Fitting a helical minibinder to a tryptophan-rich surface of a DUF5071 protein

The site on this DUF5071 domain-containing protein from Bacillales posed a problem of mixed chemistry. Tryptophans, leucines and a tyrosine offered broad surfaces to cover, but among them lay charged side chains and a loop with exposed backbone groups. A binder had to bury the greasy parts without leaving the polar ones stripped of water and short of partners.

Target sequence: MENKITELLAALNWHRSQEDQDLAVQELIKYKDEIIHNLISETSKEQWLNVIRIIDKLDISYQINAVPQMLLLLADLNWPGALPAVEIMKRLEIDSIKYYIEDTLRRADKENDTIWIAWIKYLIEEMNVASDFHEYKYILKKAEW

Starting binder sequence: SLSKREVYRKRLINIVRRFIANGGLDPDHFEELLIHFSDGFEELVEEFLAVGRPLLDAGDLEQFEREADEFIEKLEAAQ

A model of the two together, with the target as the first chain:
């Protein structure tokens, strides 16, 4: 099973044939319970676009579970899959993901990553939920491009 | 605090500079990102991509970077 998942994840690489990539996306959906918490952290940039394709095909509860991983991509929206990840998160209910955004803001603040803070602030603005993060204005004001 | 226009300007500049720093890895995504965030600067973005995208497709990163520097200067000068 782990060897199968490892092989399928490797096949997500954008240098592989489109047929290999598409098959791996479909097959990895069967392993959603095993992979959902580590999809970004256990892959590389060349796989992330397909990782987000997988998440986009899953039920909303799995998409919510993937939010901590998708928020890692907001460190730099130049990273593959980052903009599609924003689009997924925008469709989710704020009450379901608010804790994950708060936790990521605290991490970005601890790392003094003002660009990551700026992209998370962008997400908050796109979701129209700035009022839910009033207590985090001390972090959000550090956003800087 | 910065005006919305100044935020949008700096965001576009950041996108271009990070793309170059990352070695021009994903031109399709870069183009999509610039267009997505082009509000207020649409003509400048369109002009830049019309020249810059063919250079990326040709692998001419040196000339692309010169065009990107010129684009940044135009963004900084735009009112």
């Amino acid at each position: 099973m782990e060897n199968k998942i490892t092989e399928l994840l490797a096949a997500l690489n954008w240098h592989r044939s489109q047929e290999d990539q598409d098959l791996a996306v479909q097959e990895l959906i069967k392993y959603k319970d095993e992979i959902i918490h580590n999809l970004i952290s256990e892959t590389s940039k060349e796989q992330w676009l397909n990782v987000i394709r997988i998440i986009d095909k899953l039920d909303i509860s799995y998409q919510i579970n993937a939010v901590p991983q998708m928020l890692l991509l907001l460190a730099d929206l130049n990273w593959p899959g980052a903009l599609p990840a924003v689009e997924i998160m925008k469709r989710l209910e704020i009450d379901s993901i608010k804790y994950y955004i708060e936790d990521t803001l605290r991490r970005a603040d601890k790392e003094n990553d003002t660009i990551w803070i700026a992209w998370i602030k962008y997400l908050i603005e796109e979701m129209n939920v700035a009022s839910d993060f009033h207590e985090y204005k001390y972090i959000l004001k550090k956003a800087e491009w | 605090s910065l005006s919305k226009r100044e935020v949008y300007r700096k965001r576009l500049i950041n996108i271009v500079r990070r793309f170059i720093a990352n070695g021009g890895l994903d031109p399709d995504h870069f183009e999509e990102l610039l267009i997505h965030f082009s509000d207020g600067f649409e003509e400048l973005v369109e002009e830049f991509l019309a020249v810059g995208r063919p250079l990326l497709d040709a692998g001419d990163l040196e000339q692309f970077e010169r065009e990107a520097d010129e684009f940044i200067e135009k963004l900084e000068a735009a009112q």

The structures and the verdicts on binding all came from computation, and none was checked by experiment.

The 79-residue binder met the site with two helices and the loop between them. Helix 1 ran across target W145 and W119 toward D76, the loop lay by target W14 and K45, and helix 2 covered target L77, L83 and Y122. Each mutant was made from, and compared with, the best design up to that point, here called the working design. All mutations were in the binder.

The first mutant, Y8→R + N14→H, was more likely to bind, by the model, and became the working design. Both positions were in helix 1, but position 8 had no lasting contact with the target as either residue. N14 had rested on target W145, and the histidine kept that contact while also reaching target I115. A flat imidazole offers more surface than an amide, which made it a plausible source of the gain, although the two mutations were not tested apart.

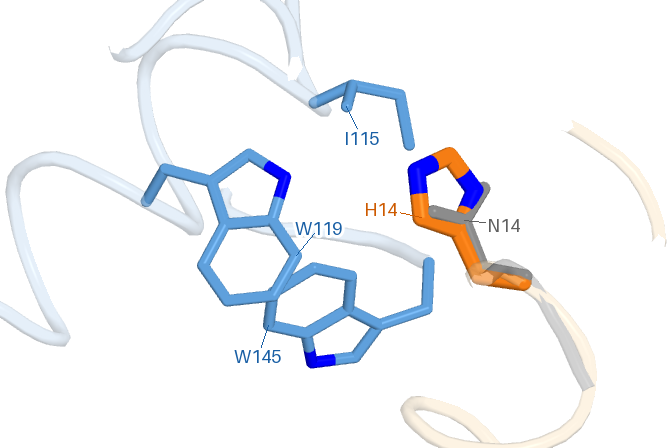
N14→H near target I115, W119 and W145, with the old side chain in gray, the new one in orange and target residues in blue. Dashes in these pictures mark polar contacts in a single prediction; the text follows the consensus of the predictions, so the two can differ.

With N22→F + H36→Q, the modelled interface deteriorated sharply, and no reliable placement of the binder emerged. N22, in helix 1, had only grazed target D76 and N78, while H36, in helix 2, had lain against target L83 and hydrogen-bonded to Y122. A phenyl ring beside a carboxylate and the loss of a ring beside a leucine were both possible liabilities.

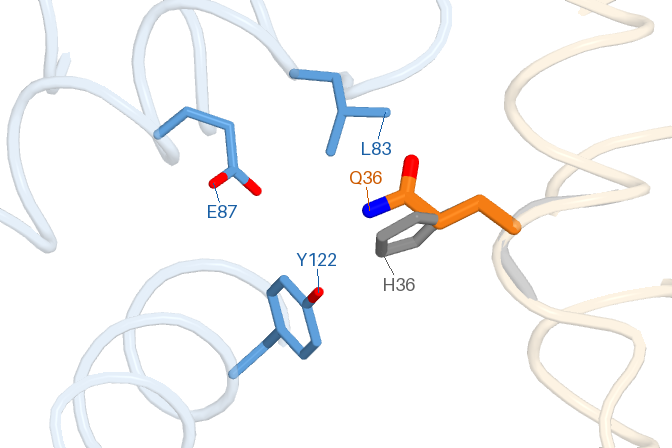
H36→Q laid onto the earlier design's pose, with target L83, E87 and Y122.

K10→F left the binder less likely to bind, by the model. This helix 1 position touched target W145 as lysine and as phenylalanine, so the contacts did not explain the decline. Offering the tryptophan an aromatic neighbour was evidently not enough.

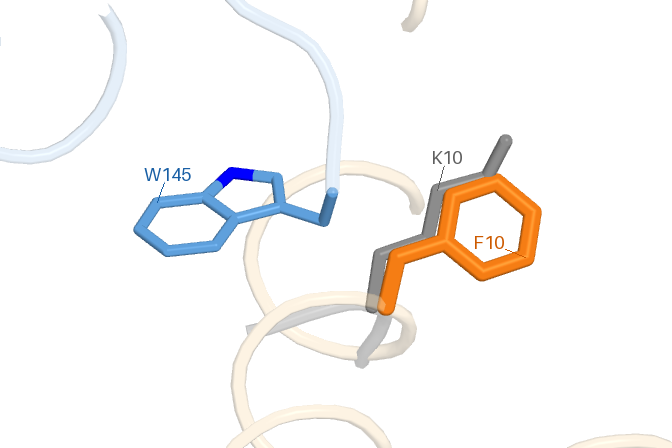
K10→F beside target W145.

The pair F19→Y + H29→I made binding far less likely, by the model, which could no longer settle on a complex. F19, in helix 1, had just brushed target N78. H29, in helix 2, had sat against N78 and hydrogen-bonded to the backbone of target L77 and W79. An isoleucine side chain cannot make such bonds and may have left that backbone unsatisfied, though the tyrosine could also have contributed.

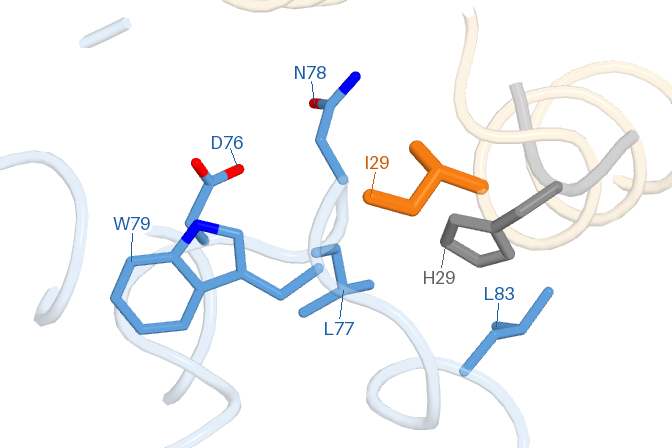
H29→I laid onto the earlier design's pose, with target D76, L77, N78, W79 and L83.

When the mutations were F19→Y + F37→W, the modelled interface deteriorated severely, with no dependable binding mode. F37, in helix 2, had nestled among target L77, W119 and Y122, where a larger indole might not have fitted. Since this mutant shared F19→Y with the previous one, that added hydroxyl could equally have been behind both results.

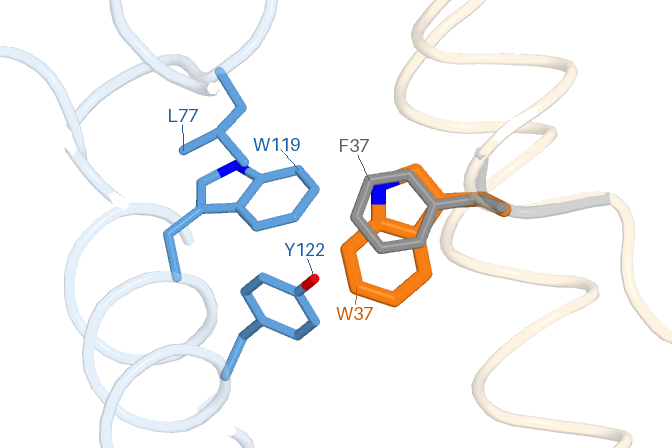
F37→W laid onto the earlier design's pose, with target L77, W119 and Y122.

F19→R + L25→I was much less likely to bind, by the model, and its position on the target was uncertain. Little direct contact was at stake, since F19 was marginal and L25, in the loop, had no persistent partner in the working design. The cause may have lain within the binder, if a charge at 19 or a β-branched residue at 25 disturbed its shape.

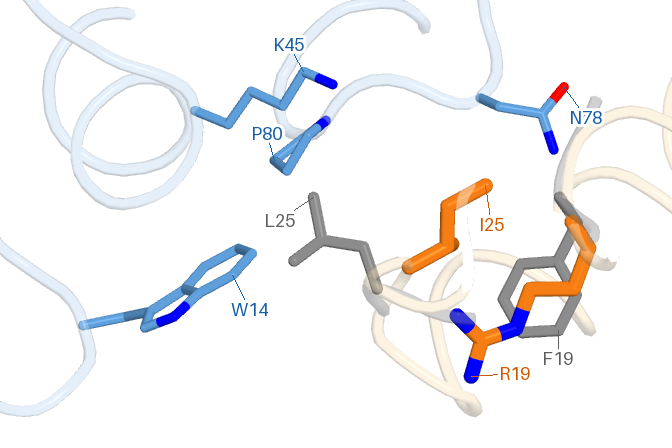
F19→R + L25→I laid onto the earlier design's pose, with target W14, K45, N78 and P80.

A steep deterioration of the modelled interface followed H14→R + F19→W, and the binder could not be docked convincingly. The histidine that had covered target I115 and W145 gave way to a long, charged side chain, while position 19 grew bulkier. Every replacement of F19 had now accompanied a large loss, which hinted at a structural role, but each had come with a second mutation.

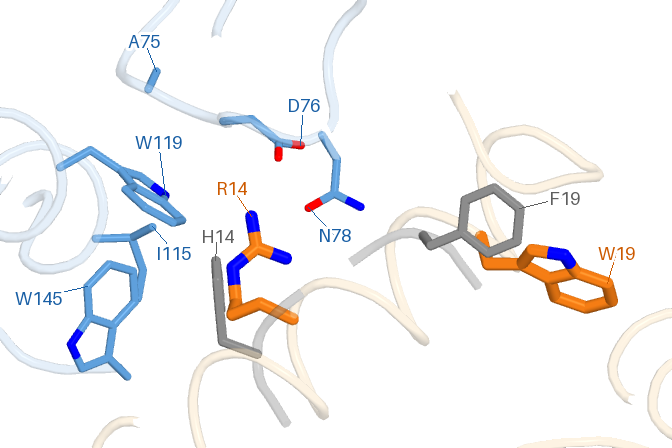
H14→R + F19→W laid onto the earlier design's pose, with target D76, N78, I115, W119 and W145.

For R11→K + F30→H, the model made binding far less likely. Lysine in helix 1 still lay on target W119 and W145, as arginine had, and position 30 in helix 2 still only skimmed target N78. Binder H29 even gained contact with target L83, so the contacts gave no clear account of the loss. Perhaps a flat guanidinium suited the indoles better than an ammonium group, or F30 mattered to the binder's own packing.

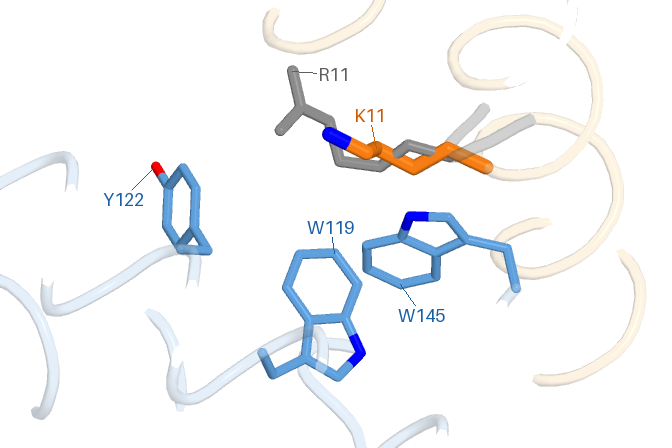
R11→K with target W119, Y122 and W145.

R11→G + F30→M caused the modelled interface to deteriorate badly, leaving no trustworthy arrangement of the two chains. Glycine removed the side chain that had spanned target W119 and W145, and it also tends to destabilize helices. That seemed the readier explanation, but the simultaneous loss of the F30 ring prevented a firm assignment.

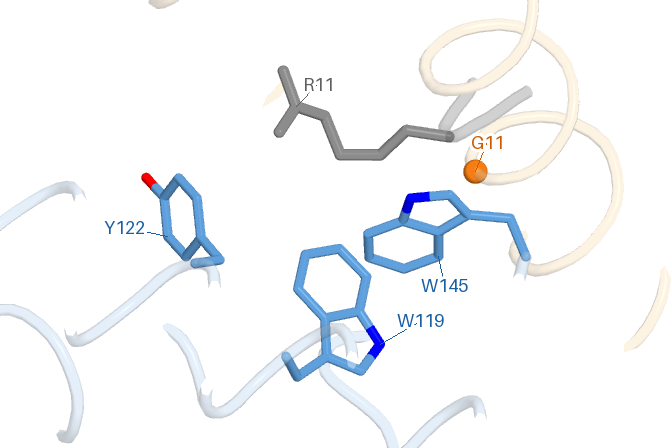
R11→G laid onto the earlier design's pose, with target W119, Y122 and W145.

The single mutation H29→N improved the modelled interface and was carried into the working design. Histidine had hydrogen-bonded to the backbone of target L77 and W79, whereas asparagine bonded to that of L77 and N78. Along helix 2, binder E32 took over from H36 in contacting target L83. The compact amide, both donor and acceptor, probably matched the target loop better and let the helix settle a little differently. This also fitted the earlier loss with isoleucine, which offered the backbone no polar partner.

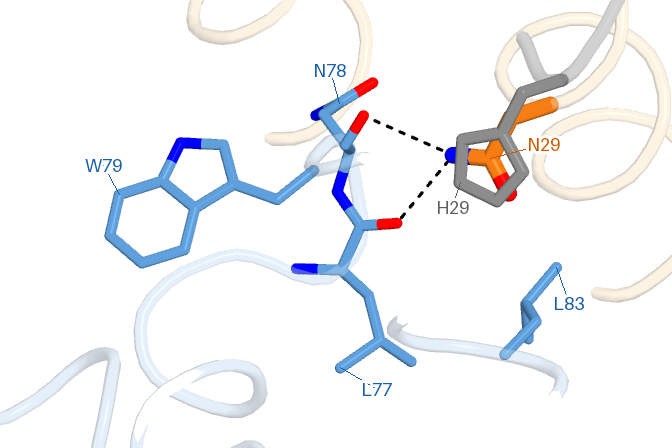
H29→N with target L77, N78, W79 and L83.

H14→K on its own made the binder far less likely to bind, by the model, and no well-defined complex remained. Here the loss could be assigned to position 14, where the ring had covered target I115 and W145. Taken with the arginine mutant, it suggested that this nonpolar patch accepted a compact, largely neutral residue more readily than a long cation.

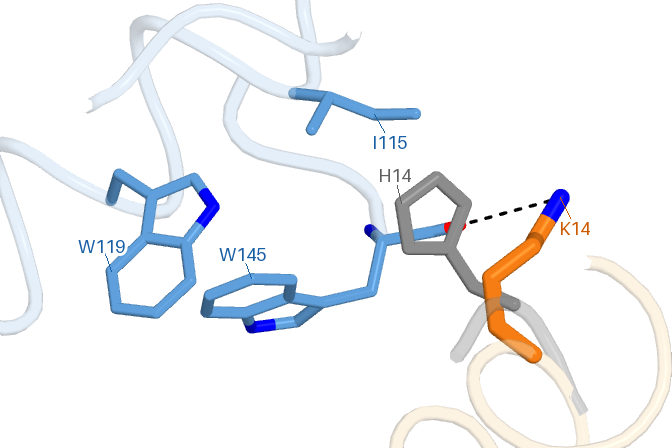
H14→K near target I115, W119 and W145.

After K10→I, the modelled interface deteriorated greatly. Yet the isoleucine leaned on target W145, which the lysine had hardly reached in this working design, so added contact was no guide to the outcome. Both hydrophobic replacements here had done harm, perhaps because lysine's charge or flexibility suited the rim of the interface.

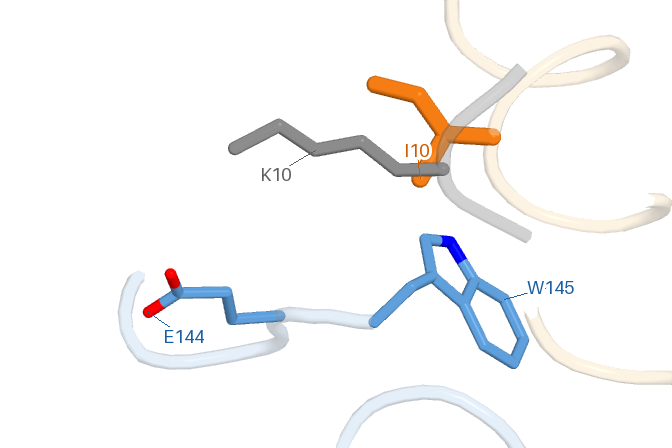
K10→I near target E144 and W145.

The double mutant R18→H + N22→K was far less likely to bind, by the model, and its docking was unresolved. Both helix 1 residues had engaged target D76, R18 through a salt bridge and side-chain contact, N22 through a hydrogen bond. Histidine is shorter than arginine and mostly uncharged, and a lysine one turn away apparently could not stand in. The carboxylate seemed to need well-placed partners as well as nearby positive charge.

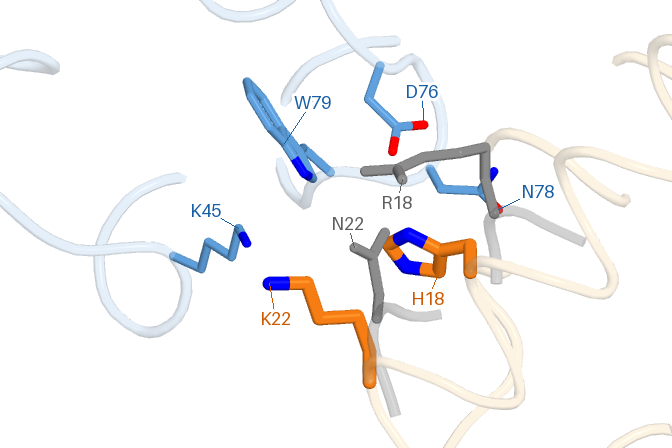
R18→H + N22→K laid onto the earlier design's pose, with target K45, D76, N78 and W79.

With L2→E + F37→L, the modelled interface improved, and both mutations entered the working design. Position 2, near the amino terminus, stayed clear of the target. Leucine at 37 kept the phenylalanine's contacts with target W119 and Y122, while binder R18 lost its packing against D76 but retained the salt bridge. A smaller hydrophobe may have fitted between the rings more comfortably, consistent with the loss in the tryptophan mutant, though an indirect benefit from the glutamate could not be excluded.

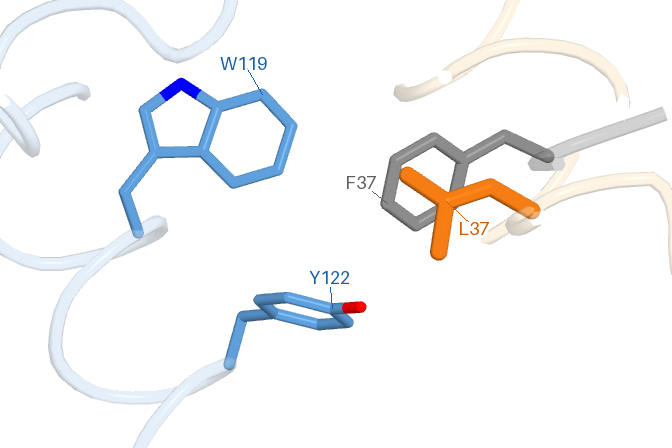
F37→L with target W119 and Y122.

S3→T left the binder about as likely to bind as before, by the model, and was not kept. Neither small hydroxyl side chain made a sustained contact with the target from this amino-terminal segment, so a neutral result was unsurprising.

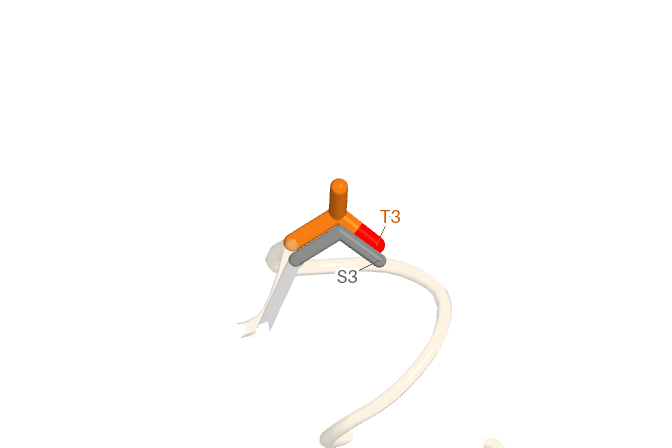
S3→T, with no target residue close enough to be drawn.

Under R18→L + L25→V, the modelled interface deteriorated substantially. Leucine at 18 touched target D76 and N78 but could not form the salt bridge, and binder N22 also lost its hydrogen bond to D76. In the loop, L25 had by now been lying against target W14, K45 and P80, none of which the shorter valine held. Binder H36 regained target L83, evidently too little to offset a neglected carboxylate, a detached loop, or both.

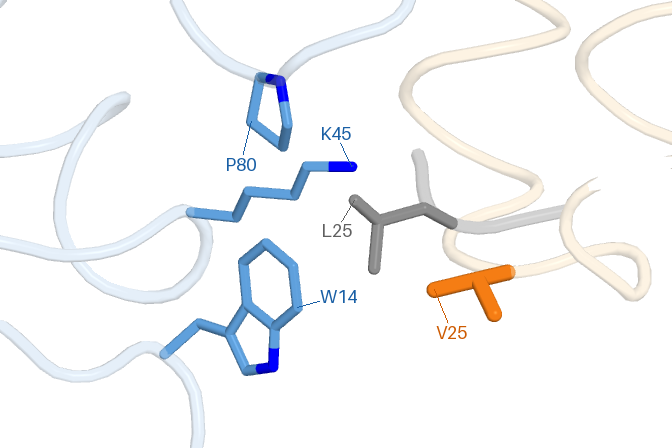
L25→V with target W14, K45 and P80.

V7→A + R11→V rendered the binder much less likely to bind, by the model. Position 7, in helix 1, remained at the fringe of target W145, and valine at 11 still touched W119 and W145. Binder H36 even added contact with target Y122 and a hydrogen bond to E126. The contacts therefore did not explain the loss, but lysine, glycine and valine at 11 had all appeared in poor mutants, pointing to arginine without isolating it.

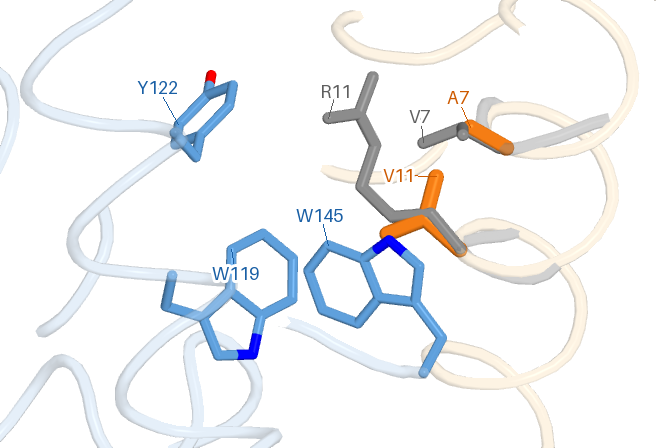
V7→A + R11→V with target W119, Y122 and W145.

I15→Q brought a large deterioration in the modelled interface. Glutamine in helix 1 preserved the backbone hydrogen bond to target N78 and the contact with W119, and it added another hydrogen bond to N78. Elsewhere, however, binder N22 let go of target D76, and L25 of P80. The new bond probably did not repay the cost of placing an amide against the tryptophan and shifting the neighbouring contacts.

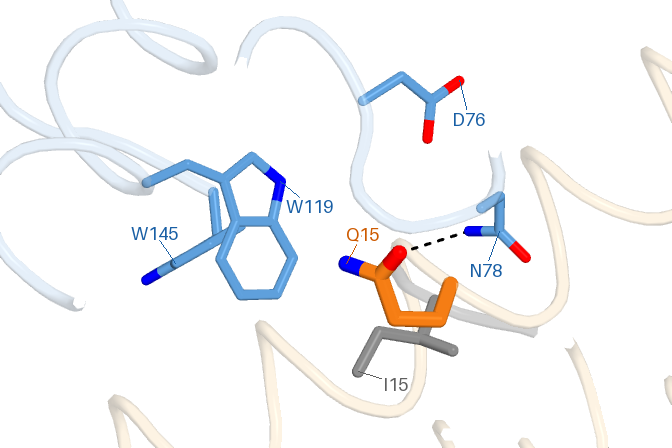
I15→Q with target D76, N78, W119 and W145.

The best design overall thus carried L2→E + Y8→R + N14→H + H29→N + F37→L. It was far more likely to bind than the starting design, by the model, and its interface was predicted with confidence.

Final binder sequence: SESKREVRRKRLIHIVRRFIANGGLDPDNFEELLIHLSDGFEELVEEFLAVGRPLLDAGDLEQFEREADEFIEKLEAAQ

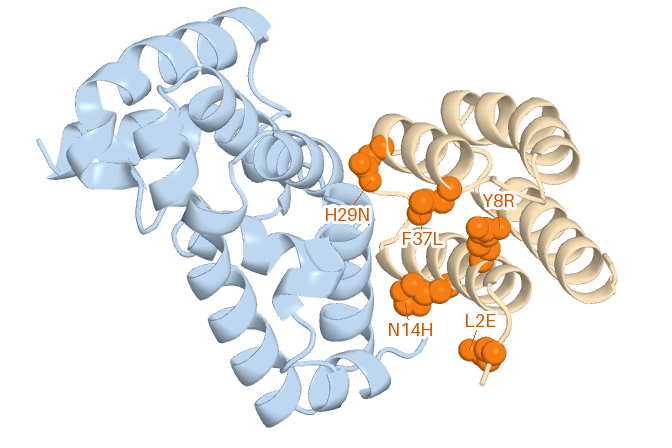
The whole final complex, with the target in pale blue, the binder in pale orange and the side chains that differ from the start as orange spheres.

For this target, the predictions favored a binder that matched each patch with its own kind of side chain. On the aromatic side, that meant histidine at binder position 14 against target I115 and W145, hydrophobic I15 against W119, and lysine at 10 on the rim. Less certainly, since their mutations came in pairs, it meant arginine at 11 across both tryptophans and leucine at 37 against W119 and Y122. On the polar side, the predictions favored R18 and N22 as partners for target D76, and a small amide at 29 for the backbone of L77 and N78. Binder L25 and D26 covered the area around target W14, while E32, L33 and H36 completed the helix 2 face along L77, L83 and Y122.

The predictions disfavored long cations at 14, hydrophobes at 10, a polar residue at 15 and mutants that abandoned target D76 or its loop's backbone. Binder F19 and F30 appeared best left alone despite their slight contact with the target, though neither was changed singly. An extra contact was no assurance of a better modelled interface unless its chemistry also suited the spot.